# Fitting a nanobody to a copper-binding protein

A phenylalanine on a loop is the landmark of this site on a copper-binding protein from Rhodobacterales. The strands beside it offer a second phenylalanine, a leucine, a tyrosine and a negatively charged aspartate. The binder is a nanobody, with three variable loops (CDRs) on a supporting framework.

Target sequence: MRNIRFALASAAFLTGASGALAEVHEVQILNGAYFPPTVYAKTGDSIVFYNASFSEHVVGAPTKEWSSDKIPVDGSFTLLLDETTPARFEGEAHDATYMEGEIVLTAVVN

Starting nanobody: DVQLQASGGGSVQAGGSLRLSCVASQNILRFVILGWYRQVPGSQRERVALIVDDIKQYAGSVEGRFTISRDNAKNSIYLQMNNLKPEDSAVYYCRAQGRRSYWGQGTQVTVSS

This is the structural model for those sequences.
């Protein structure tokens, strides 16, 4: 059914095209919060962090496995999910308010 | 394929109020972000207000003076602007963002001192 996830998943999609497609999840970066604050996803999916706030933003894992560059207002950053992706992500609002979110990975089930 | 029609601009003296309206040609529940931007000649458009789900947020320069709202039954987005200042003079644009982003035509707001 293609509503159509346009998700042009990374290289892995080249070999498994007849099965489930990778999904793209959107997280809005707001001032002081991520929306949704919890992303339910599968390995192979991506998260697009869209900066809907009023200032540039950096999002990353608390454990430093990944981090965006500065994301300008109306800009975005894409994270490809795999089994090793940490469950949490964080950043700071312009006034230094701590912001956090969570990734809940479920196993891919045929 | 989605049209946004903005209206309600005009001229007022400083301290006055205006209410902007923006009517969508389709159900506004399909969009993730609803918002208002403004632009003065020679500058980039700046976001002044947004709604994501039930969350409303504002640029610091308008916080406490502007209120964004929506009426889902009328497919409409509003911006109530109170205590207007000359620096609020701009063309105001509504924006609806989902899989694609749509802009309304601008409506001029002019605040004289």
């Amino acid at each position: 059914m293609r509503n159509i996830r346009f998700a042009l998943a990374s290289a892995a999609f080249l070999t498994g095209a007849s099965g489930a497609l990778a999904e793209v999840h959107e997280v809005q970066i707001l001032n002081g919060a991520y929306f949704p604050p919890t992303v339910y996803a599968k390995t192979g999916d991506s998260i697009v962090f869209y900066n809907a706030s009023f200032s540039e933003h950096v999002v990353g894992a608390p454990t430093k496995e990944w981090s965006s560059d500065k994301i300008p207002v109306d800009g975005s950053f894409t994270l490809l999910l795999d089994e090793t992706t940490p469950a949490r992500f964080e950043g700071e609002a312009h006034d230094a308010t701590y912001m956090e979110g969570e990734i809940v990975l479920t196993a891919v089930v045929n | 394929d989605v049209q946004l029609q903005a209206s309600g601009g005009g001229s007022v003296q400083a301290g006055g109020s205006l209410r902007l309206s923006c009517v969508a040609s389709q159900n506004i529940l399909r969009f993730v972000i609803l918002g208002w931007y403004r632009q003065v000649p020679g500058s980039q458009r700046e976001r002044v207000a947004l709604i994501v789900d039930d969350i409303k947020q504002y640029a610091g320069s308008v916080e406490g003076r502007f209120t964004i709202s929506r009426d889902n039954a009328k497919n409409s987005i509003y911006l109530q602007m109170n205590n207007l200042k000359p620096e609020d003079s701009a063309v105001y644009y509504c924006r609806a963002q989902g899989r694609r982003s749509y802009w309304g035509q601008g409506t001029q707001v002019t605040v004289s001192s």

Every structure and binding effect here is computed rather than measured, reflecting a structure prediction model's view of the interface. Numbering runs sequentially along each chain and follows no antibody scheme. Each variant is built on, and compared with, the best design so far: the incumbent.

## The target's strand aromatics

What does V52S/Y58D do to the nanobody?

Prediction: The predicted effect is strongly negative. In the incumbent, Val52 rests against the target's Leu30 and Phe35, while Tyr58 grazes target Phe54. The variant cannot be placed reliably. Polar side chains may suit these greasy surfaces poorly, though neither substitution is tested alone.

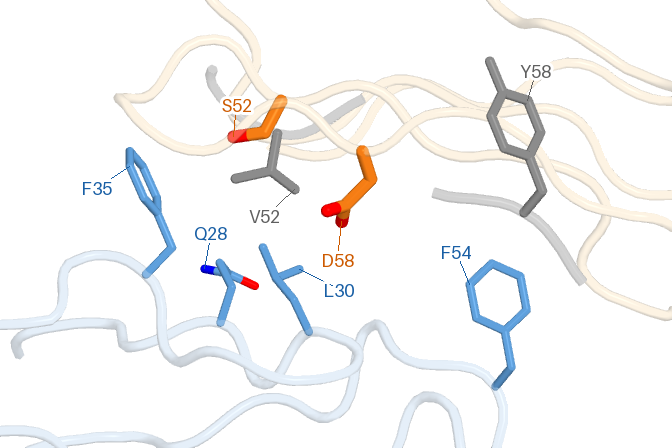
V52S/Y58D overlaid on the incumbent's pose, with old side chains gray, new ones orange, and target Gln28, Leu30, Phe35 and Phe54 blue. In every panel, a dashed line is a polar contact in that particular model; a bond that most other predictions lack is treated as absent in the text.

How does L29S/Q97F fare?

Prediction: Predicted affinity falls sharply. The binder's Leu29 has no lasting contact, but its Gln97, in CDR3, hydrogen-bonds to target Tyr50. Phenylalanine cannot make that bond, which may help explain why no dependable binding arrangement emerges.

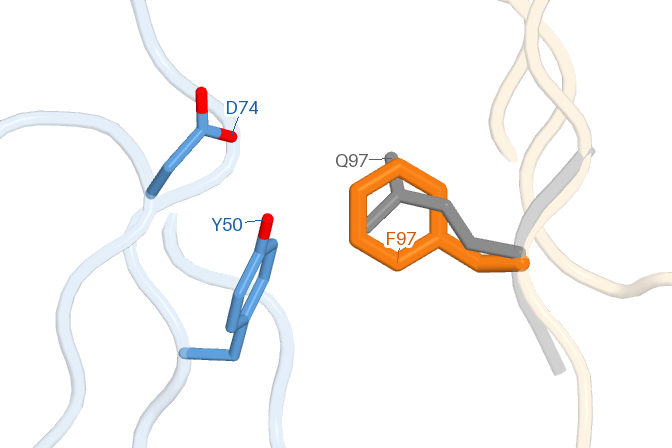
Q97F overlaid on the incumbent's pose, near target Tyr50 and Asp74.

What about D53R/Q97N?

Prediction: This variant is predicted to bind much more weakly. Arg53 leans on target Phe35 as the aspartate does, but the shorter Asn97 hardly reaches target Tyr50. Binder Leu50 also leaves target Phe54. A new hydrogen bond from binder Gln57 to the target's Ala52 backbone apparently fails to compensate.

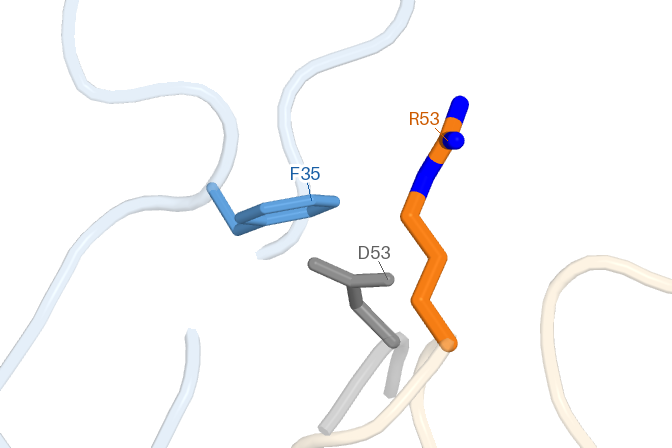
D53R beside target Phe35.

What follows from D53Y/A59I?

Prediction: Predicted affinity falls. Both positions keep their target partners, Phe35 and Phe54 respectively, and binder Arg47 gains hydrogen bonds. However, the binder's Val32 and Ile33 lose target Gln28, and its Val52 trades Phe35 for Gln28, suggesting that the added bulk disturbs nearby packing.

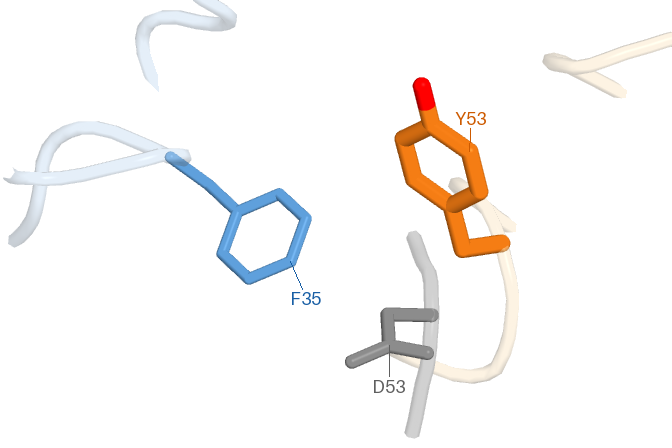
D53Y beside target Phe35.

## CDR1 and the target's Gln28

How does the interface respond to I33L/Q57I?

Prediction: The predicted effect is large and negative. The incumbent's Ile33 lies against target Gln28 and Tyr50. Its Gln57 hydrogen-bonds to the target's Asn31 backbone and contacts both Asn31 and Phe54. Isoleucine lacks the amide for that bond, one possible reason the variant has no trustworthy placement.

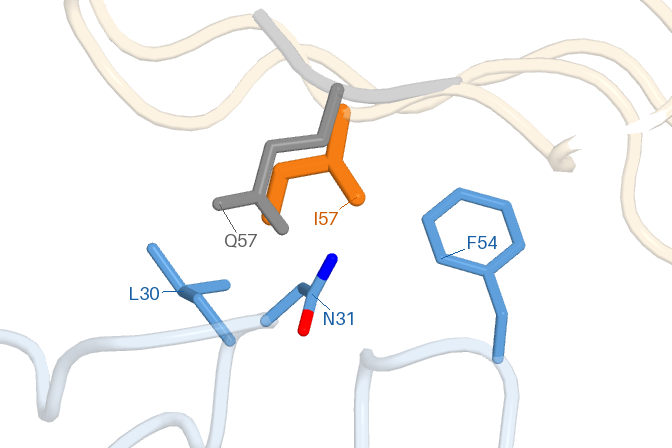
Q57I overlaid on the incumbent's pose, with target Leu30, Asn31 and Phe54.

What happens with V32L/I33V?

Prediction: Much weaker binding is predicted. Leu32 keeps target Gln28 and adds Phe35, while the smaller Val33 keeps Gln28 but loses Tyr50. Binder Leu50 also reaches target Leu30. New contacts evidently need not mean a better fit, even when the substitutions are conservative.

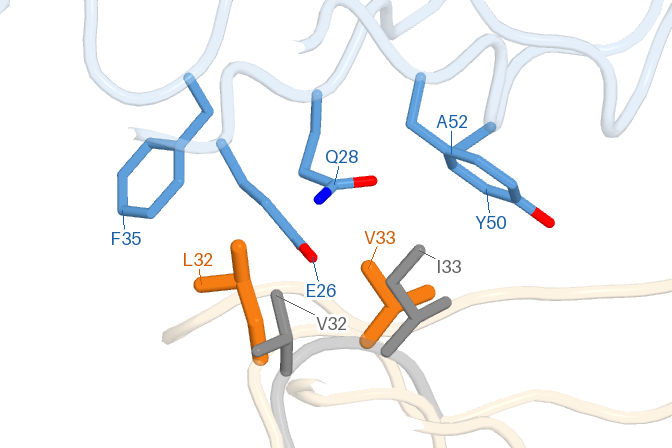
V32L/I33V facing target Gln28, Phe35 and Tyr50.

And with V32L/A59N?

Prediction: Predicted affinity drops steeply. Position 32 still meets target Gln28, position 59 still meets target Phe54, and binder Arg47 adds a hydrogen bond to target Tyr50. These contacts do not explain the drop.

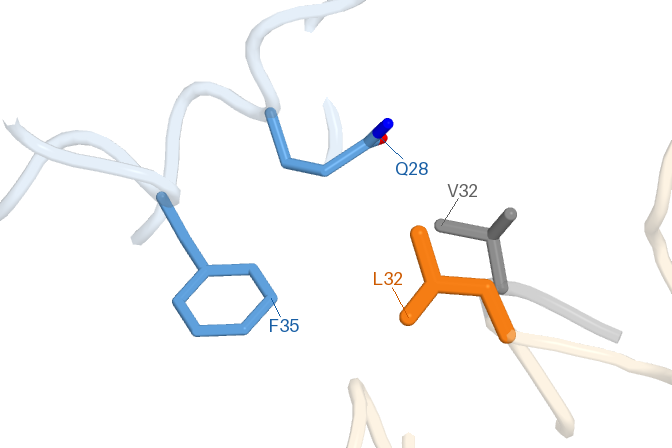
V32L near target Gln28 and Phe35.

## CDR3 together with CDR2

What is the effect of A59F/R95F?

Prediction: The variant is predicted to bind far more weakly. The incumbent's Arg95 forms a salt bridge with target Asp74, and its small Ala59 sits against target Phe54. The new complex is too uncertain to read, but the missing charge and possible crowding are both plausible causes.

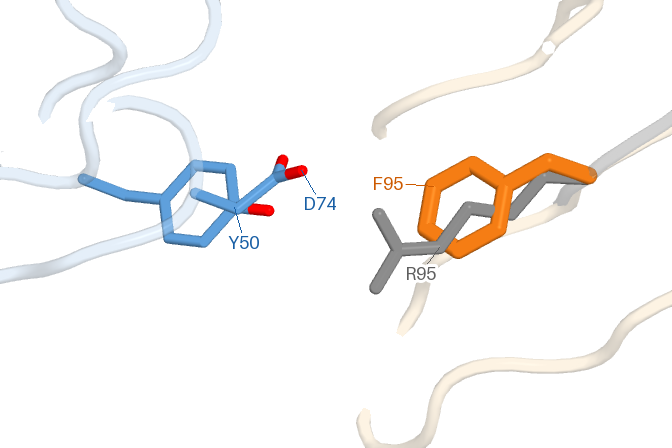
R95F overlaid on the incumbent's pose, near target Tyr50 and Asp74.

Where does V52I/R99L lead?

Prediction: The predicted effect is strongly negative. Position 99 has no stable contact before or after. Where valine nestles against target Leu30 and Phe35, Ile52 only brushes them and Ala52, and the binder's Val32, Leu50 and Asp53 lose their packing. One extra carbon may be too much here.

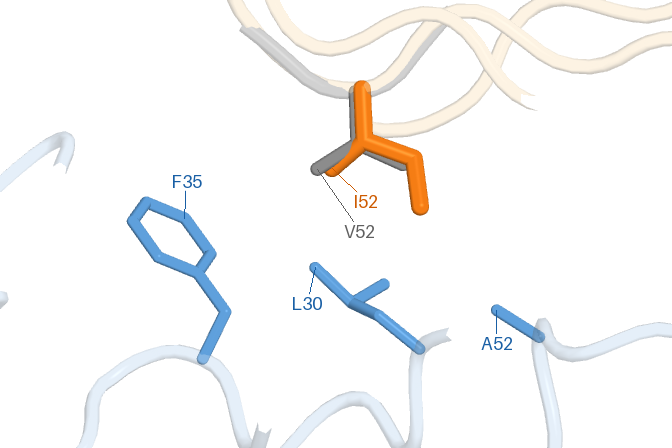
V52I with target Leu30, Phe35 and Ala52, the incumbent overlaid on the new pose.

How does K56I/Q97T compare?

Prediction: Predicted affinity falls a long way. Neither residue at position 56 engages the target consistently. Thr97 loses the hydrogen bond to target Tyr50, probably because threonine, though polar, lacks glutamine's reach.

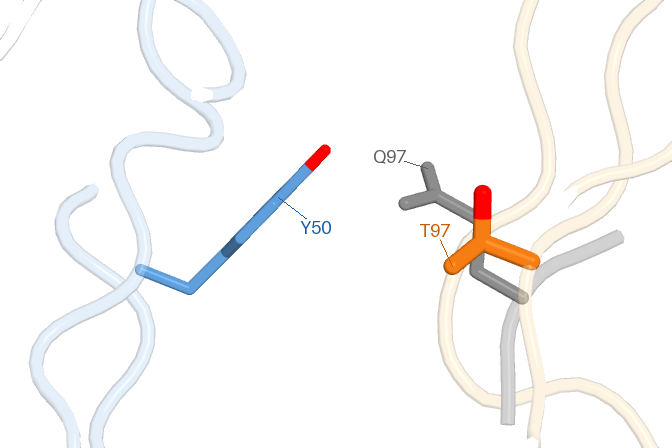
Q97T and target Tyr50.

What does D54T/Q97L bring?

Prediction: Weaker binding is predicted. Position 54 has no persistent contact either way, and Leu97 replaces the hydrogen bond to target Tyr50 with packing. That contact may partly compensate, since the setback is milder than in the threonine variant, although the accompanying substitutions differ.

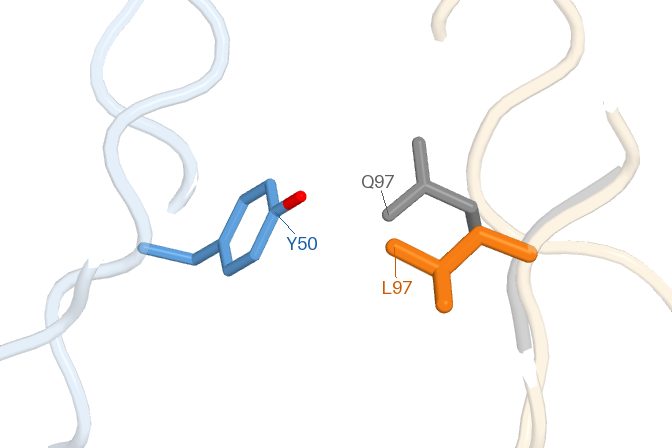
Q97L beside target Tyr50.

## Around the target's Phe54

How does Q57I/A59M turn out?

Prediction: Predicted affinity falls sharply. Both original residues touch target Phe54, and the variant finds no convincing pose. As in the earlier Q57I variant, the side chain can no longer bond to the target's Asn31 backbone, though the larger methionine could also matter.

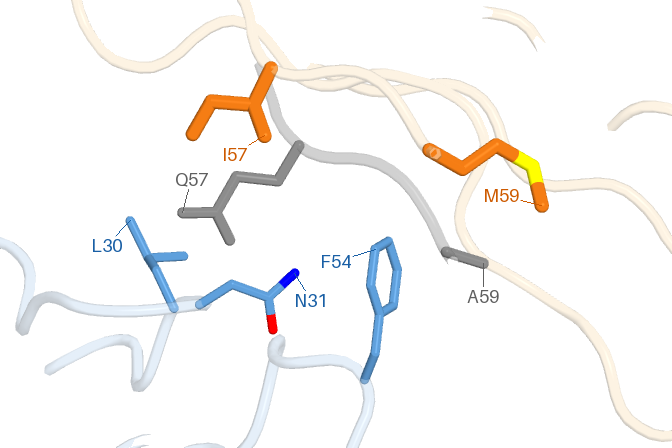
Q57I/A59M with target Leu30, Asn31 and Phe54.

What comes of Q57R/Q97F?

Prediction: The predicted effect is heavily negative. The incumbent's two glutamines hydrogen-bond to the target's Asn31 backbone and Tyr50. Replacing both leaves the binding geometry unresolved, perhaps because these bonds help orient the nanobody.

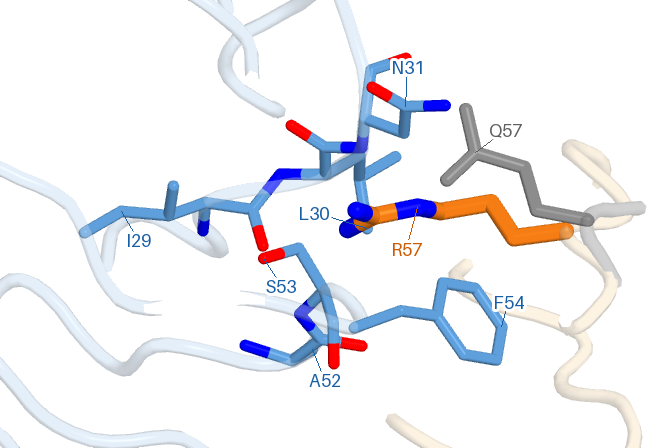
Q57R overlaid on the incumbent's pose, near target Leu30, Asn31, Ala52 and Phe54.

What happens with Y58Q/R99T?

Prediction: Predicted affinity rises. Gln58 only skims target Phe54, like the tyrosine it replaces, and position 99 still has no regular partner. The contacts offer no explanation, and neither substitution can take sole credit. Both carry forward in the new incumbent.

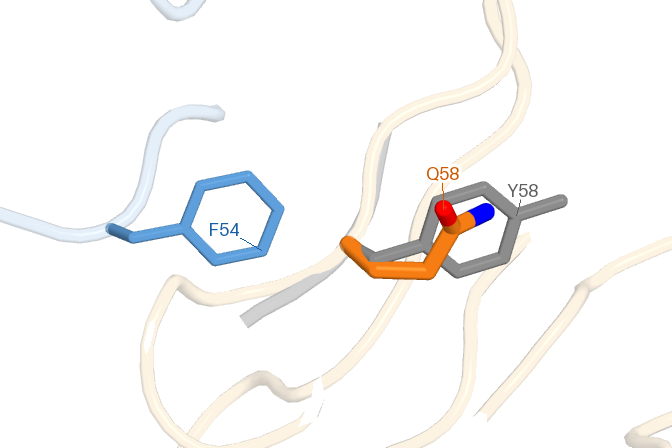
Y58Q near target Phe54.

How does V32S/L50V fare?

Prediction: This variant is predicted to bind more tightly. Ser32 gives up valine's contact with target Gln28, Val50 keeps leucine's contact with target Phe54, and binder Arg47 gains a hydrogen bond to the target's Asn51 backbone. Smaller side chains may let the surfaces settle together. Both substitutions join the incumbent.

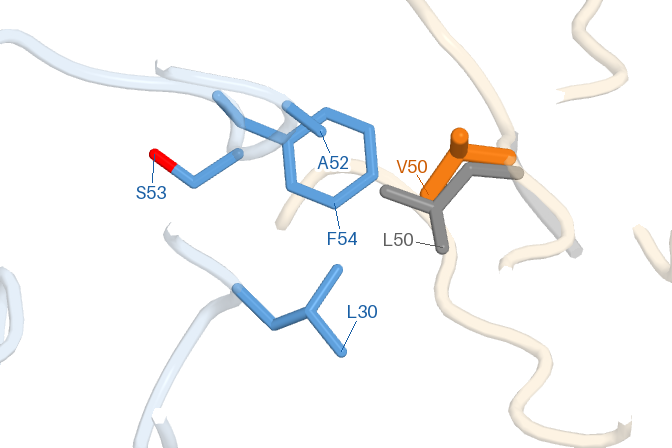
L50V with target Leu30, Ala52, Ser53 and Phe54.

## The target's Leu30, Phe35 and Tyr50

What does D53S/I55Y do?

Prediction: The predicted effect is negative. Ser53 retains target Phe35, Tyr55 covers target Leu30 and Phe35 as isoleucine does, and binder Arg47 adds a hydrogen bond to target Tyr50. Nothing in these contacts accounts for the decline.

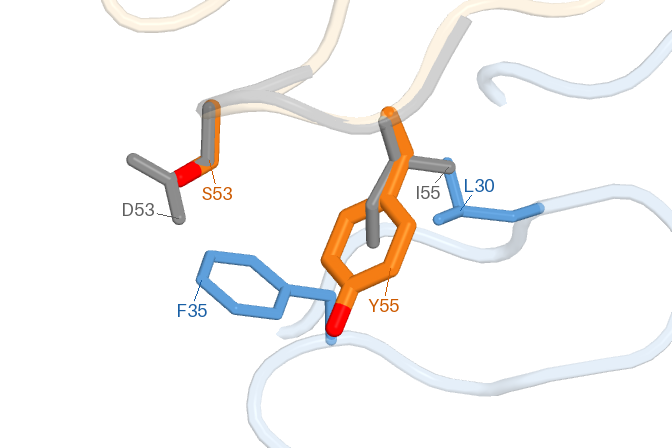
D53S/I55Y beside target Leu30 and Phe35.

What about A59P/Q97E?

Prediction: Predicted affinity falls steeply. Pro59 still touches target Phe54, and Glu97 keeps the hydrogen bond to target Tyr50 while adding packing. But its negative charge lies close to target Asp74. Repulsion is a likely cost, and proline's backbone constraints may contribute.

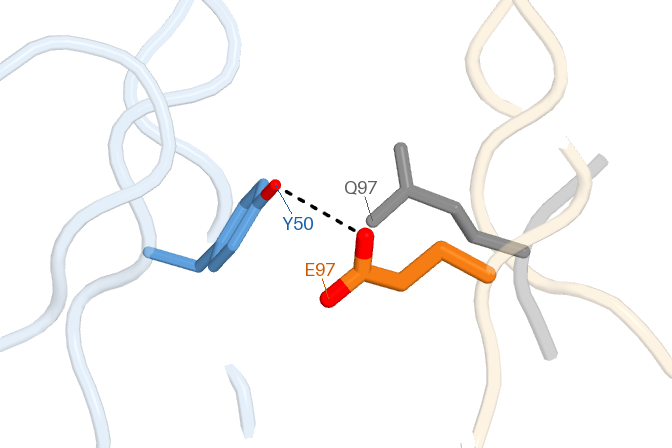
Q97E beside target Tyr50.

How does V52F/I55L compare?

Prediction: Far weaker binding is predicted. Phe52 keeps the incumbent valine's target partners, Gln28, Leu30 and Phe35, but Leu55 loses Phe35 and scarcely meets Leu30. The binder's Ile33 also loses Gln28, and its Asp53 loses Phe35. The large ring may prop the surfaces apart, or leucine's different branching may fit poorly.

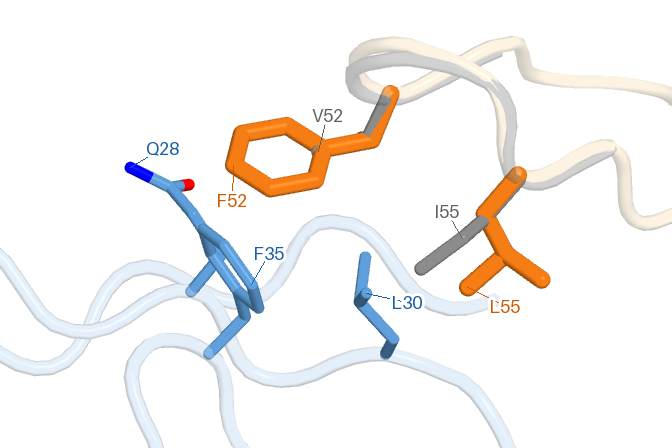
V52F/I55L with target Gln28, Leu30 and Phe35, the incumbent overlaid on the new pose.

## The whole interface

The best design overall is V32S/L50V/Y58Q/R99T. It is predicted to bind more tightly than the starting nanobody, and its interface is modelled with confidence.

Final nanobody: DVQLQASGGGSVQAGGSLRLSCVASQNILRFSILGWYRQVPGSQRERVAVIVDDIKQQAGSVEGRFTISRDNAKNSIYLQMNNLKPEDSAVYYCRAQGTRSYWGQGTQVTVSS

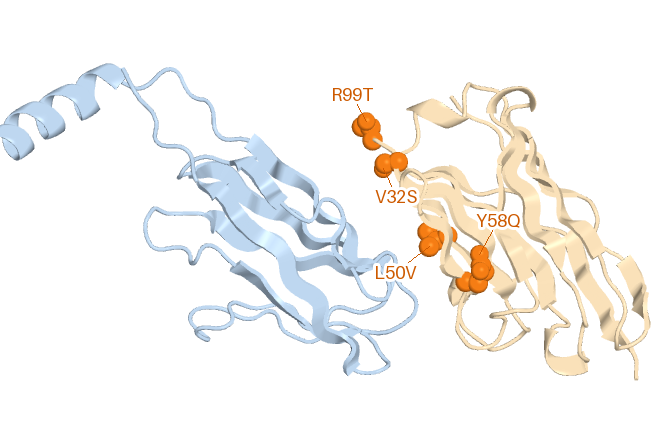
The final complex, with the target pale blue, the binder pale orange and side chains that differ from the start as orange spheres.

The predictions favor compact hydrophobic side chains against this target's rings. The binder's Val52 and Ile55 cover target Leu30 and Phe35, with binder Asp53 also touching Phe35. Its Val50 and Ala59 meet target Phe54, and its Ile33 spans target Gln28 and Tyr50.

They also favor keeping polar partners with suitable reach and charge. Target Asp74 receives salt bridges from the binder's Arg47 and Arg95 and a hydrogen bond from its Tyr37. Arg47 and Tyr37 are framework residues, so the interface extends beyond the CDRs. The binder's Arg47 and Gln57 bond to target backbone, and its Gln97 to target Tyr50.

With the caution that every substitution comes paired with another, the predictions argue against added bulk at binder positions 52 and 59, replacing Gln57, Arg95 or Gln97, and placing a negative charge near target Asp74. Both predicted gains come from variants that use smaller side chains, at positions 32, 50, 58 and 99, while preserving those polar partners.